Substitutions at the interface of a nanobody and a Geminicoccus monooxygenase

The target is a monooxygenase from Geminicoccus, or possibly one domain of it: MNHMILVFDFPFDGPWGDEMAAASQGLAEDISTEQGLVWKIWTENRLTKRIGGVHLFNDRDAALRFRDKHLARLKSLGLKDIFAQVYEVNEPLSQITRAPI

The starting binder is a nanobody (VHH): DVQLVESGGGLVQPGGSLRLSCAASGDVSRVLLYGWYRQAPGKQRELVATILFGGLKDYADSVKGRFTISRDNAKNTVYLQMNSLRPEDTAVYYCNALAVHGGSGDYDYWGQGTLVTVSS

This is the structural model for those sequences.
């Protein structure tokens, strides 16, 4: 399996929680149709004012393509200091800790 | 598709106020960002203000403290409150929506524009 994890993380000043979910529903529906995406966990840290997501892809090229598209999107929205990294998955270790892969 | 219709432009004296409205319709749940741009005669179109999904606002330096962008989610309407207007604010004002567009990248939608003239 060519499982890849893509992590986005960047400064963000709100909204959070249910308000963010309501505002982002259309974006989430669009991302849900991304080729090769297995799942995304949307992440927030209100204390440090950061937002992002952890994505599992089943294809390396799909992960890289989405990273580039989403990074360009975030920049066009005026967001700054964006961490965007793709990682290979250590499958044996991740299975031991029951990762949903 | 997203459709945008601006209103509220007109002639106003320096120091006056106007409120522009942009009624959005169609596939509005896919909009990430609404914006107001303006274009004065002989100049390039320039960004005035944006409102990101969920409410984060940003302004051009030339309008900070005088203009306020806001949104009424129930009416799918974006507003630009323009106070302390100056002759240099004279321009056609355009509403913009940046929306997700599955697979091929995001797409900008534009209104037809509304003219604001600030003159004695």
């Amino acid at each position: 399996m060519n499982h890849m994890i893509l992590v986005f993380d960047f400064p963000f000043d709100g909204p959070w929680g249910d308000e963010m979910a309501a505002a982002s529903q259309g974006l989430a529906e669009d991302i849900s149709t991304e080729q090769g995406l297995v799942w995304k966990i949307w992440t927030e840290n209100r204390l440090t004012k950061r937002i992002g997501g952890v994505h599992l892809f089943n294809d390396r090229d799909a992960a890289l393509r989405f990273r580039d598209k989403h990074l360009a999107r975030l920049k066009s929205l005026g967001l700054k200091d964006i961490f965007a990294q793709v990682y290979e998955v250590n499958e044996p270790l991740s299975q031991i800790t029951r990762a949903p892969i | 598709d997203v459709q945008l219709v601006e209103s509220g432009g007109g002639l106003v004296q320096p120091g006056g106020s106007l409120r522009l409205s942009c009624a959005a319709s169609g596939d509005v749940s896919r909009v990430l960002l609404y914006g107001w741009y303006r274009q004065a005669p002989g100049k390039q179109r320039e960004l005035v203000a944006t409102i990101l999904f969920g409410g984060l606002k940003d302004y051009a330096d030339s309008v900070k403290g005088r203009f306020t962008i806001s949104r009424d989610n129930a009416k799918n309407t974006v507003y630009l409150q323009m106070n302390s207007l100056r002759p240099e604010d004279t321009a056609v004002y355009y509403c913009n929506a940046l929306a997700v567009h599955g697979g091929s990248g995001d797409y900008d939608y534009w209104g037809q524009g509304t003219l604001v003239t600030v003159s004695s």

The site comprises two helical stretches of the target, around Leu27 and Leu77, and the neighboring loops. It mixes hydrophobic side chains with charged ones such as Asp30 and Arg73. Residues are numbered sequentially along each chain, without an antibody scheme, and every substitution is in the binder. All structures and judgments of binding here come from calculation, and none from experiment.

The first design makes Gly102→Pro in CDR3, where the glycine backbone hydrogen-bonds to the target's Asp30. It is predicted to bind more weakly than the starting design, which remains the running best. No reliable pose emerges. Proline lacks an amide hydrogen and restricts the backbone, so in this setting it may disturb the loop's hold on Asp30.

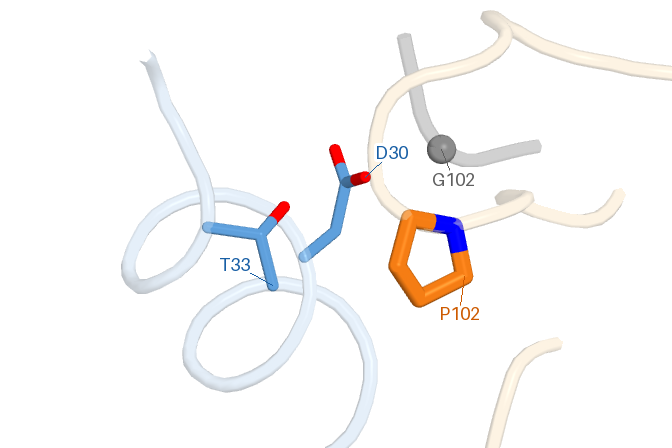
Gly102→Pro, with the old residue in gray, the new one in orange, and the target's Asp30 and Thr33 in blue. Throughout, dashed lines are the polar contacts of just the one model drawn; a bond that most other predictions lack is treated as absent in the text.

Asp106→Glu lengthens a CDR3 side chain that forms a salt bridge with the target's Arg73. Predicted binding is essentially unchanged, and the substitution is not kept. Glutamate preserves the bridge and also packs against Arg73, while the binder's Ser29 gains a backbone hydrogen bond to target Gly26 and its Leu52 reaches target Leu79. Either acid appears to serve, and the added contacts bring no evident benefit.

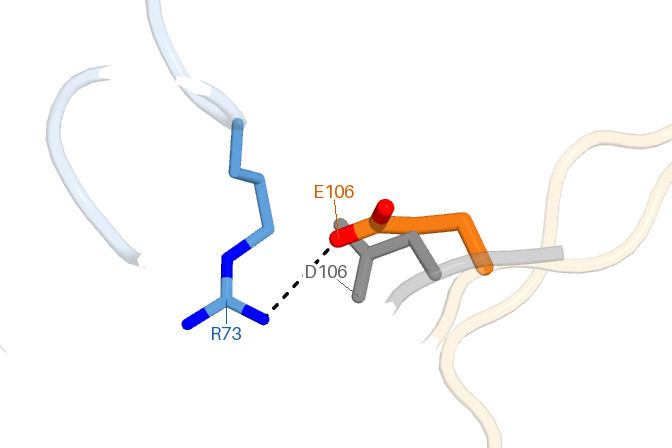
Asp106→Glu beside the target's Arg73.

Leu98→Lys replaces a CDR3 residue that only grazes the target's Ser76 and Leu77. The calculation strongly favors this design, which becomes the running best. Lysine packs against both residues, and in CDR2 Leu52 gains target Leu79 while Leu56 gains target Phe12 and Asp13. Lysine can lay its hydrocarbon stem along a surface and leave its charge in water, but the distant gains suggest that the benefit may involve the seating of the whole binder.

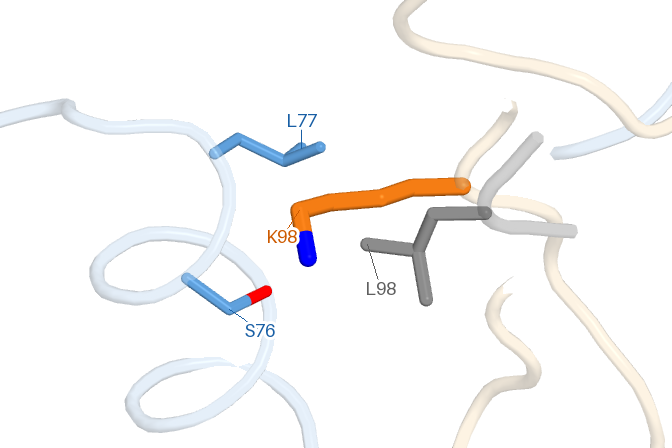
Leu98→Lys with the target's Ser76 and Leu77.

With Lys98 in place, Val100→Gln alters a CDR3 residue that rests against the target's Leu27, Asp30 and Arg73. Binding is predicted to be far weaker, and the binder cannot be placed with confidence. A compact hydrophobic side chain probably fits this spot better than a longer, polar one.

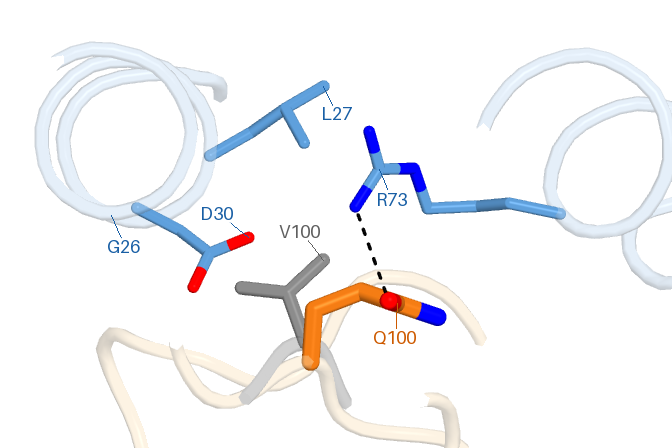
Val100→Gln among the target's Gly26, Leu27, Asp30 and Arg73.

The next design pairs Phe53→Ile with Leu56→Ile in CDR2. The phenylalanine spans the target's Phe12, Pro15, Met20, Ala23 and Leu27, and the leucine meets its Phe12 and Asp13. The pair is strongly disfavored by the calculation. Ile53 retains only Ala23 and Ile56 only Phe12. Elsewhere, binder Leu32 gains target Arg73, but Lys98 and Asp106 stop packing against target Leu77 and Arg73, respectively. Reduced coverage by CDR2 is a plausible cause, though the cost cannot be assigned to either substitution.

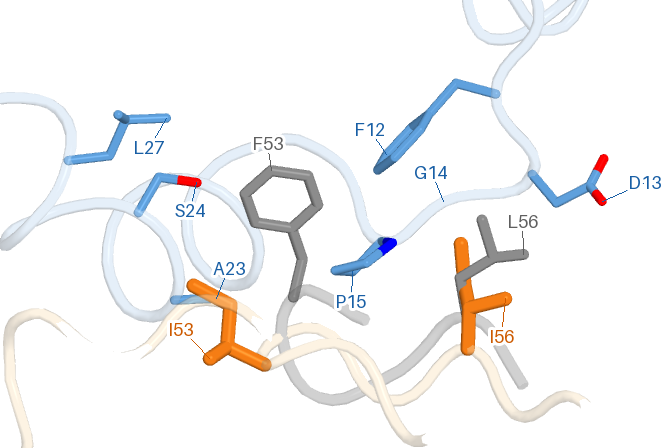
Phe53→Ile and Leu56→Ile with target residues including Phe12, Asp13, Pro15, Ala23 and Leu27.

Leu32→Asn and Asp106→Asn are made together. Leu32, in CDR1, lies against the target's Leu27 and Leu77, while Asp106 packs and pairs its charge with Arg73. This design is predicted to bind more weakly. Asn32 keeps only Leu77, and Asn106 still packs against Arg73 but now hydrogen-bonds to its backbone and to target Ser76. The new bonds apparently fail to repay the combined loss of a hydrophobic contact and a salt bridge.

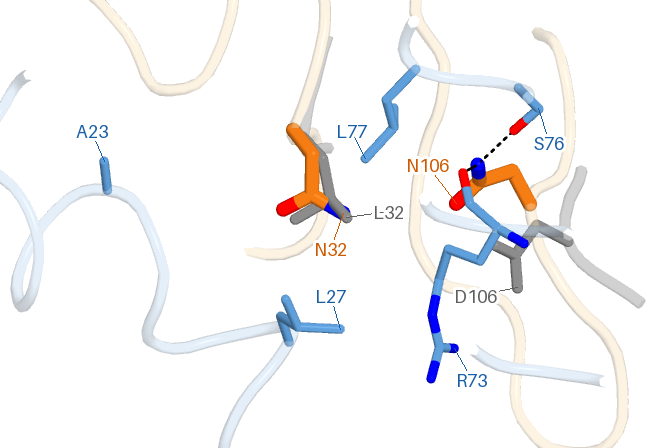
Leu32→Asn and Asp106→Asn with the target's Ala23, Leu27, Arg73, Ser76 and Leu77.

Another design combines Leu52→Phe with Gly102→Pro, changing both the leucine that sits on the target's Leu77 and Leu79 and the glycine bonded to its Asp30. The calculation disfavors it by a wide margin and yields no trustworthy pose. An aromatic ring may be too bulky at position 52, but proline was unfavorable on its own earlier, so the effects cannot be separated.

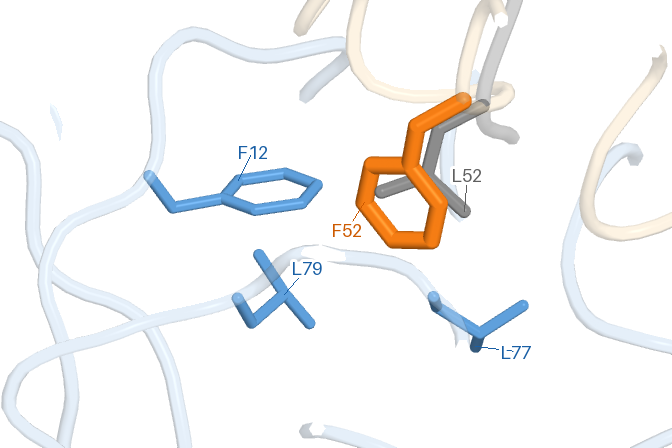
Leu52→Phe near the target's Phe12, Leu77 and Leu79.

Leu33→Asp and Leu52→Tyr replace two leucines that touch the target's Leu77, the second also touching Leu79. Predicted binding is much weaker, and the placement is again too uncertain to read contacts from. Burying a carboxylate against leucine would be costly, and tyrosine might crowd the same patch; either or both could be responsible.

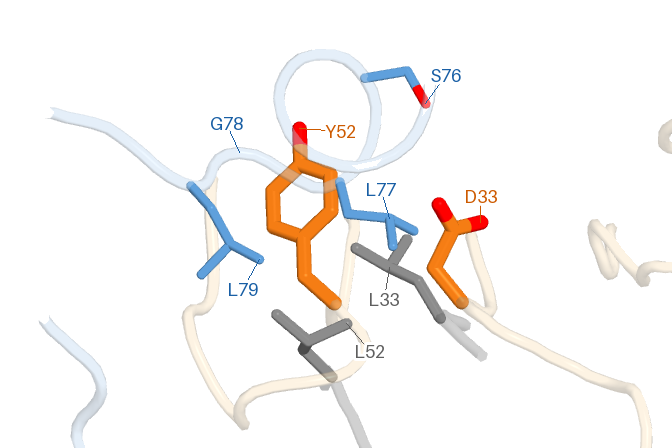
Leu52→Tyr and Leu33→Asp with the target's Ser76, Leu77, Gly78 and Leu79.

In CDR1, Arg30→Tyr changes a residue that forms a salt bridge with the target's Asp30. The substitution is disfavored by the calculation. Tyrosine lies against target Gly26 and hydrogen-bonds to Glu29. The binder's Leu32 and Phe53 pick up target Arg73 and Ser24, respectively, but Phe53 loses Phe12 and Pro15, and Leu56 also loses Phe12. In this background, giving up the bridge and some CDR2 packing seems to outweigh the gains.

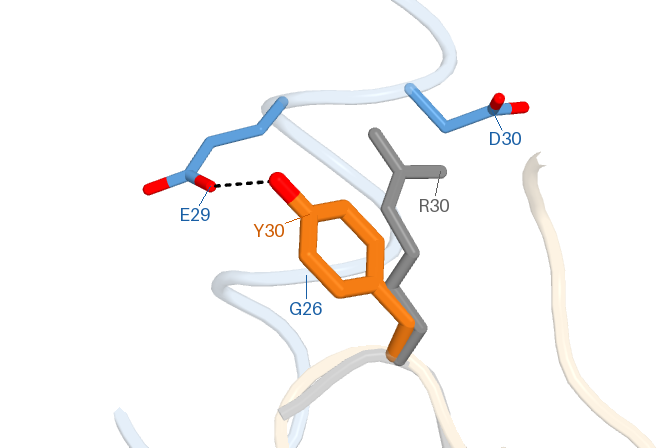
Arg30→Tyr with the target's Gly26, Glu29 and Asp30.

Gly55→Lys is next combined with Gly102→Pro. Gly55, in CDR2, makes only marginal contact with the target's Pro15, and Gly102 has its backbone bond to target Asp30. The design is predicted to bind more tightly, so both substitutions join Lys98 in the running best. Lys55 packs against Pro15, Pro102 against target Glu29 and Asp30, and Leu56 additionally against target Gly14. The binder's Gly103 takes over the backbone bond to Asp30, its Arg30 switches from Asp30 to Glu29, and its Asp106 loses packing on Arg73. Because proline alone was disfavored in the starting design, its acceptance here may depend on the two new lysines and the transferred hydrogen bond, though neither substitution in this pair can be credited separately.

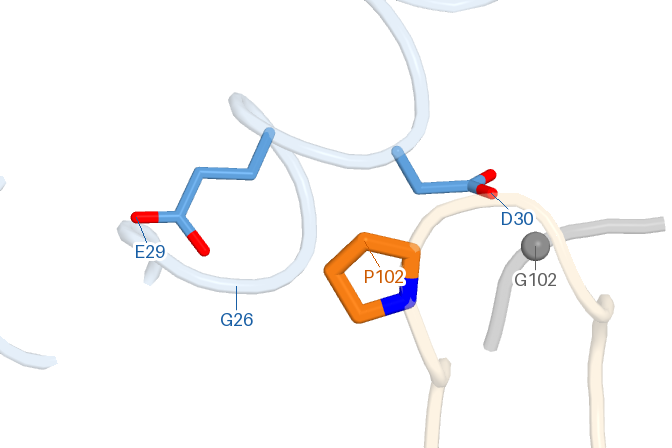
Gly102→Pro with the target's Gly26, Glu29 and Asp30, the old binder being laid onto the new pose.

Arg30→Tyr is then made in this background, where the arginine pairs with the target's Glu29. The calculation favors it, and Tyr30 is carried forward in the running best. The ring rests on target Gly26, and a close approach of like charges between binder Asp106 and target Asp30 disappears. Glycine leaves a flat patch on a helix that can suit a ring. The reversal may arise because the arginine had already left Asp30, making it cheaper to replace.

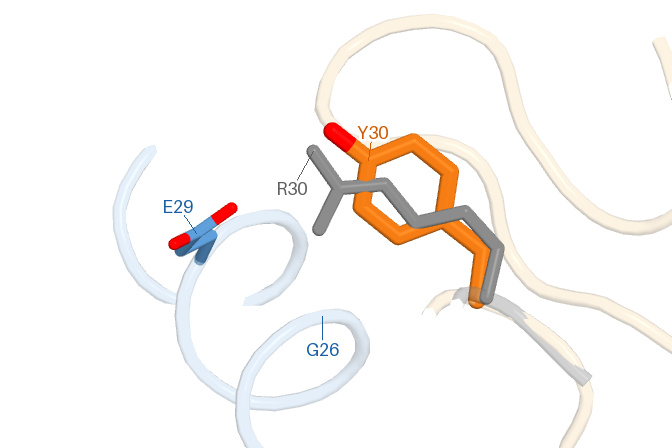
Arg30→Tyr with the target's Gly26 and Glu29.

Leu56→Tyr and Pro102→Asn alter CDR2 and CDR3 at once. The leucine covers the target's Phe12, Asp13 and Gly14, and the proline now covers its Gly26, Glu29 and Asp30. Far weaker binding is predicted. Tyr56 merely brushes Gly14, and Asn102 trades the proline's packing for a backbone hydrogen bond to Asp30, while binder Tyr30 gains a hydrogen bond to Glu29. Lost packing at one or both positions probably matters more than these polar additions.

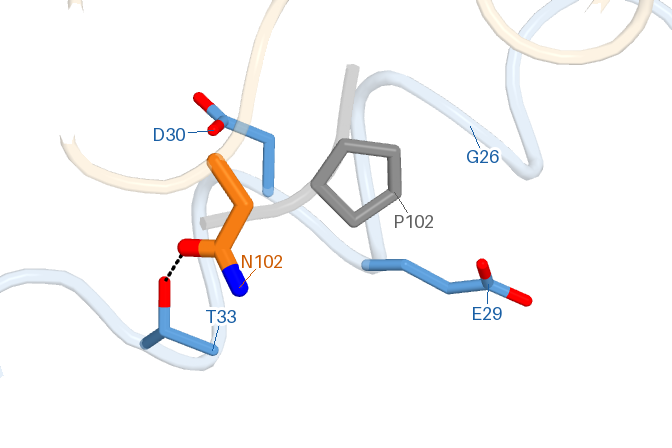
Pro102→Asn with the target's Gly26, Glu29, Asp30 and Thr33.

Tyr30→Gln with Gly103→Leu replaces the ring on the target's Gly26 and the glycine whose backbone bonds to its Asp30. This pair is disfavored by the calculation. Gln30 hardly reaches Gly26, and Leu103 has no persistent partner. The binder's Pro102 loses target Gly26 and Glu29, its Lys98 loses Ser76, and its Asp106 again lies near the like charge of Asp30. The leucine may reshape CDR3, although removal of the ring could also contribute.

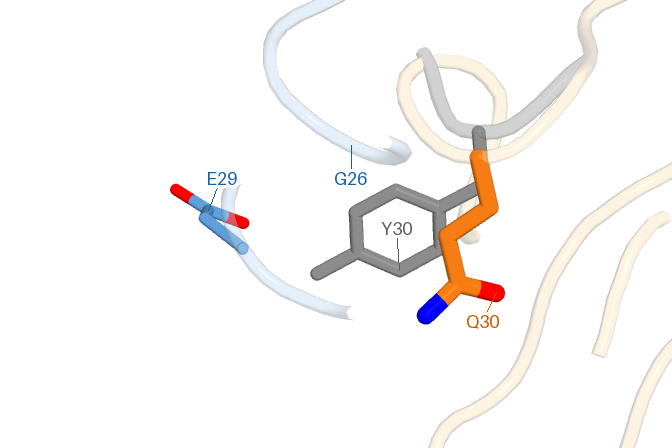
Tyr30→Gln with the target's Gly26 and Glu29.

Gly105→Arg changes a CDR3 residue in slight contact with the target's Asp30. The design is predicted to bind much more weakly. Despite the nearby acid, arginine finds no stable contact. The binder's Ser104 engages target Asp30 and Lys69, but Pro102 loses its packing on Gly26, Glu29 and Asp30. Glycine here probably permits the loop shape that holds its neighbors against the helix.

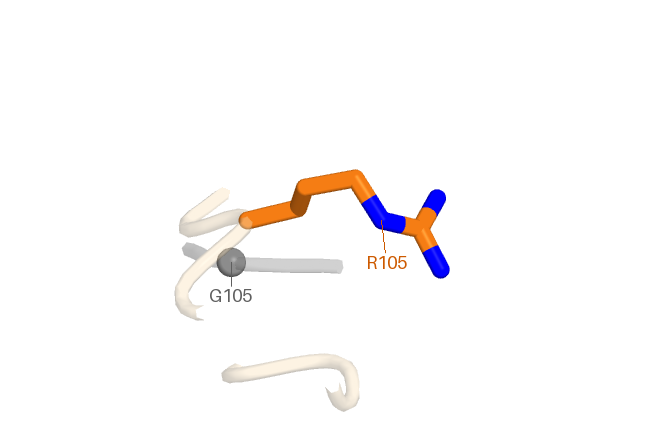
Gly105→Arg, with no target residue near enough to be drawn.

Lys55→Gly and Leu56→Arg change adjacent CDR2 residues. The lysine lies on the target's Pro15 and by now also forms a salt bridge with its Glu19, while the leucine covers its Phe12, Asp13 and Gly14. Weaker binding is predicted for the pair. Gly55 keeps no lasting contact, and Arg56 forms a salt bridge with Asp13 in place of the leucine's packing. One new charge pair apparently does not make up for losing another along with the packing on this loop.

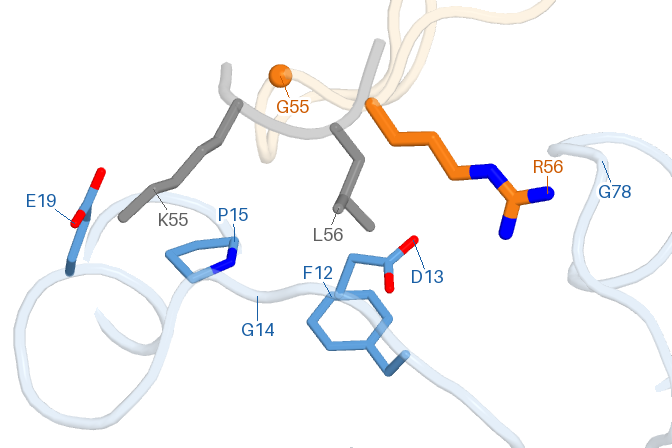
Leu56→Arg and Lys55→Gly with the target's Phe12, Asp13, Gly14, Pro15, Glu19 and Gly78.

Val100→Tyr introduces a ring where valine meets the target's Leu27, Asp30 and Arg73. It is heavily disfavored by the calculation. Tyrosine keeps only Arg73, and binder Pro102 loses target Gly26. Together with the glutamine result, this suggests a confined space that suits a small hydrophobic side chain.

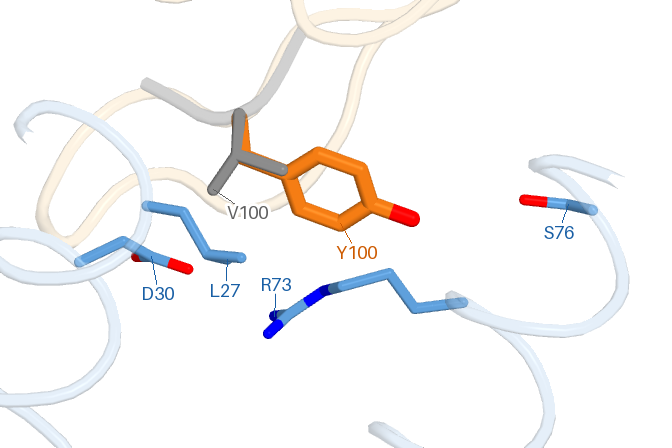
Val100→Tyr with the target's Leu27, Asp30, Arg73 and Ser76.

Phe53→Ile is combined with Lys98→Leu. The phenylalanine rests on the target's Phe12, Pro15, Met20 and Ala23, and the lysine on its Ser76 and Leu77. The calculation disfavors this design. Ile53 loses Phe12 but keeps the other three, Leu98 retains both of the lysine's partners, and binder Asp106 comes close to target Asp30 again. The missing aromatic contact and the repulsion between acids may both contribute, but the contacts do not explain what the lysine adds.

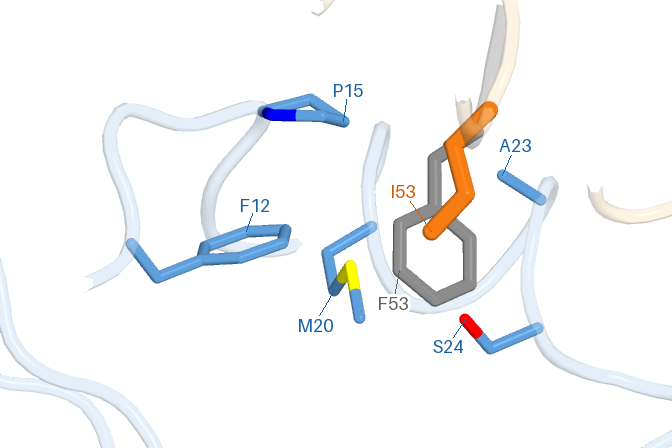
Phe53→Ile with the target's Phe12, Pro15, Met20, Ala23 and Ser24.

Phe53→Ser alone replaces the ring that touches the target's Phe12, Pro15, Met20 and Ala23. The design is predicted to bind more weakly. Serine reaches only Pro15, and is probably too small and polar to cover this hydrophobic patch.

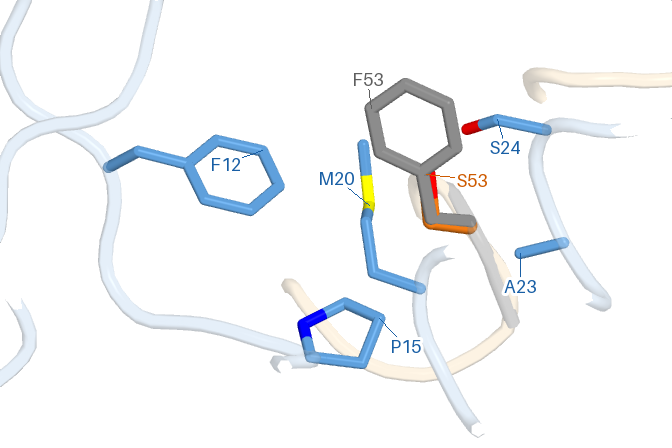
Phe53→Ser with the target's Phe12, Pro15, Met20, Ala23 and Ser24.

The best design overall carries Arg30→Tyr, Gly55→Lys, Leu98→Lys and Gly102→Pro. Its interface is modelled with confidence, and it is predicted to bind far more tightly than the starting design. Its sequence is: DVQLVESGGGLVQPGGSLRLSCAASGDVSYVLLYGWYRQAPGKQRELVATILFGKLKDYADSVKGRFTISRDNAKNTVYLQMNSLRPEDTAVYYCNAKAVHPGSGDYDYWGQGTLVTVSS

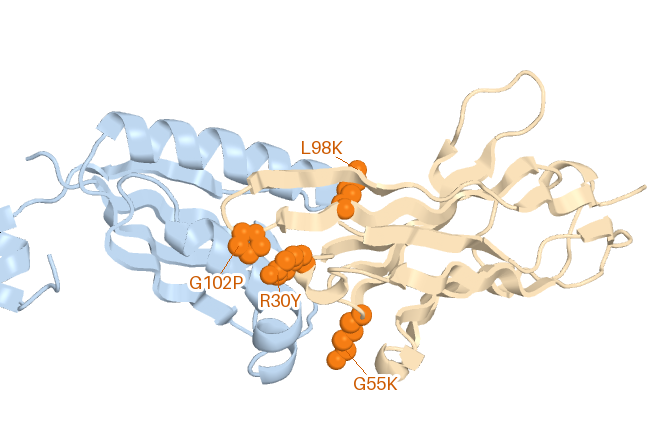
The final complex, with the target in pale blue, the binder in pale orange, and the side chains that differ from the start as orange spheres.

Against this target, the predictions favor a hydrophobic center with charges around it. The binder's leucines at 32, 33 and 52 surround target Leu77, a compact valine at 100 meets target Leu27, and phenylalanine at 53 and leucine at 56 cover the patch around target Phe12. Lysine is favored at 98, along target Ser76 and Leu77, and an acid at 106 pairs with target Arg73. Lysine at 55 reaches target Pro15 and Glu19, although it is never tested alone. Tyrosine at 30 and proline at 102 lie on the helix near target Gly26, but each is favored only after other substitutions are in place. Glycines at 103 and 105 appear to let CDR3 hold target Asp30.

The calculation argues against larger side chains at 100 and 105 and smaller ones at 53. On the less direct evidence of paired substitutions, it also argues against polar residues at 32 and 33, aromatic rings at 52 and 56, and removal of the charge at 106. Designs that gain a hydrogen bond or salt bridge at the expense of established packing are generally predicted to bind more weakly.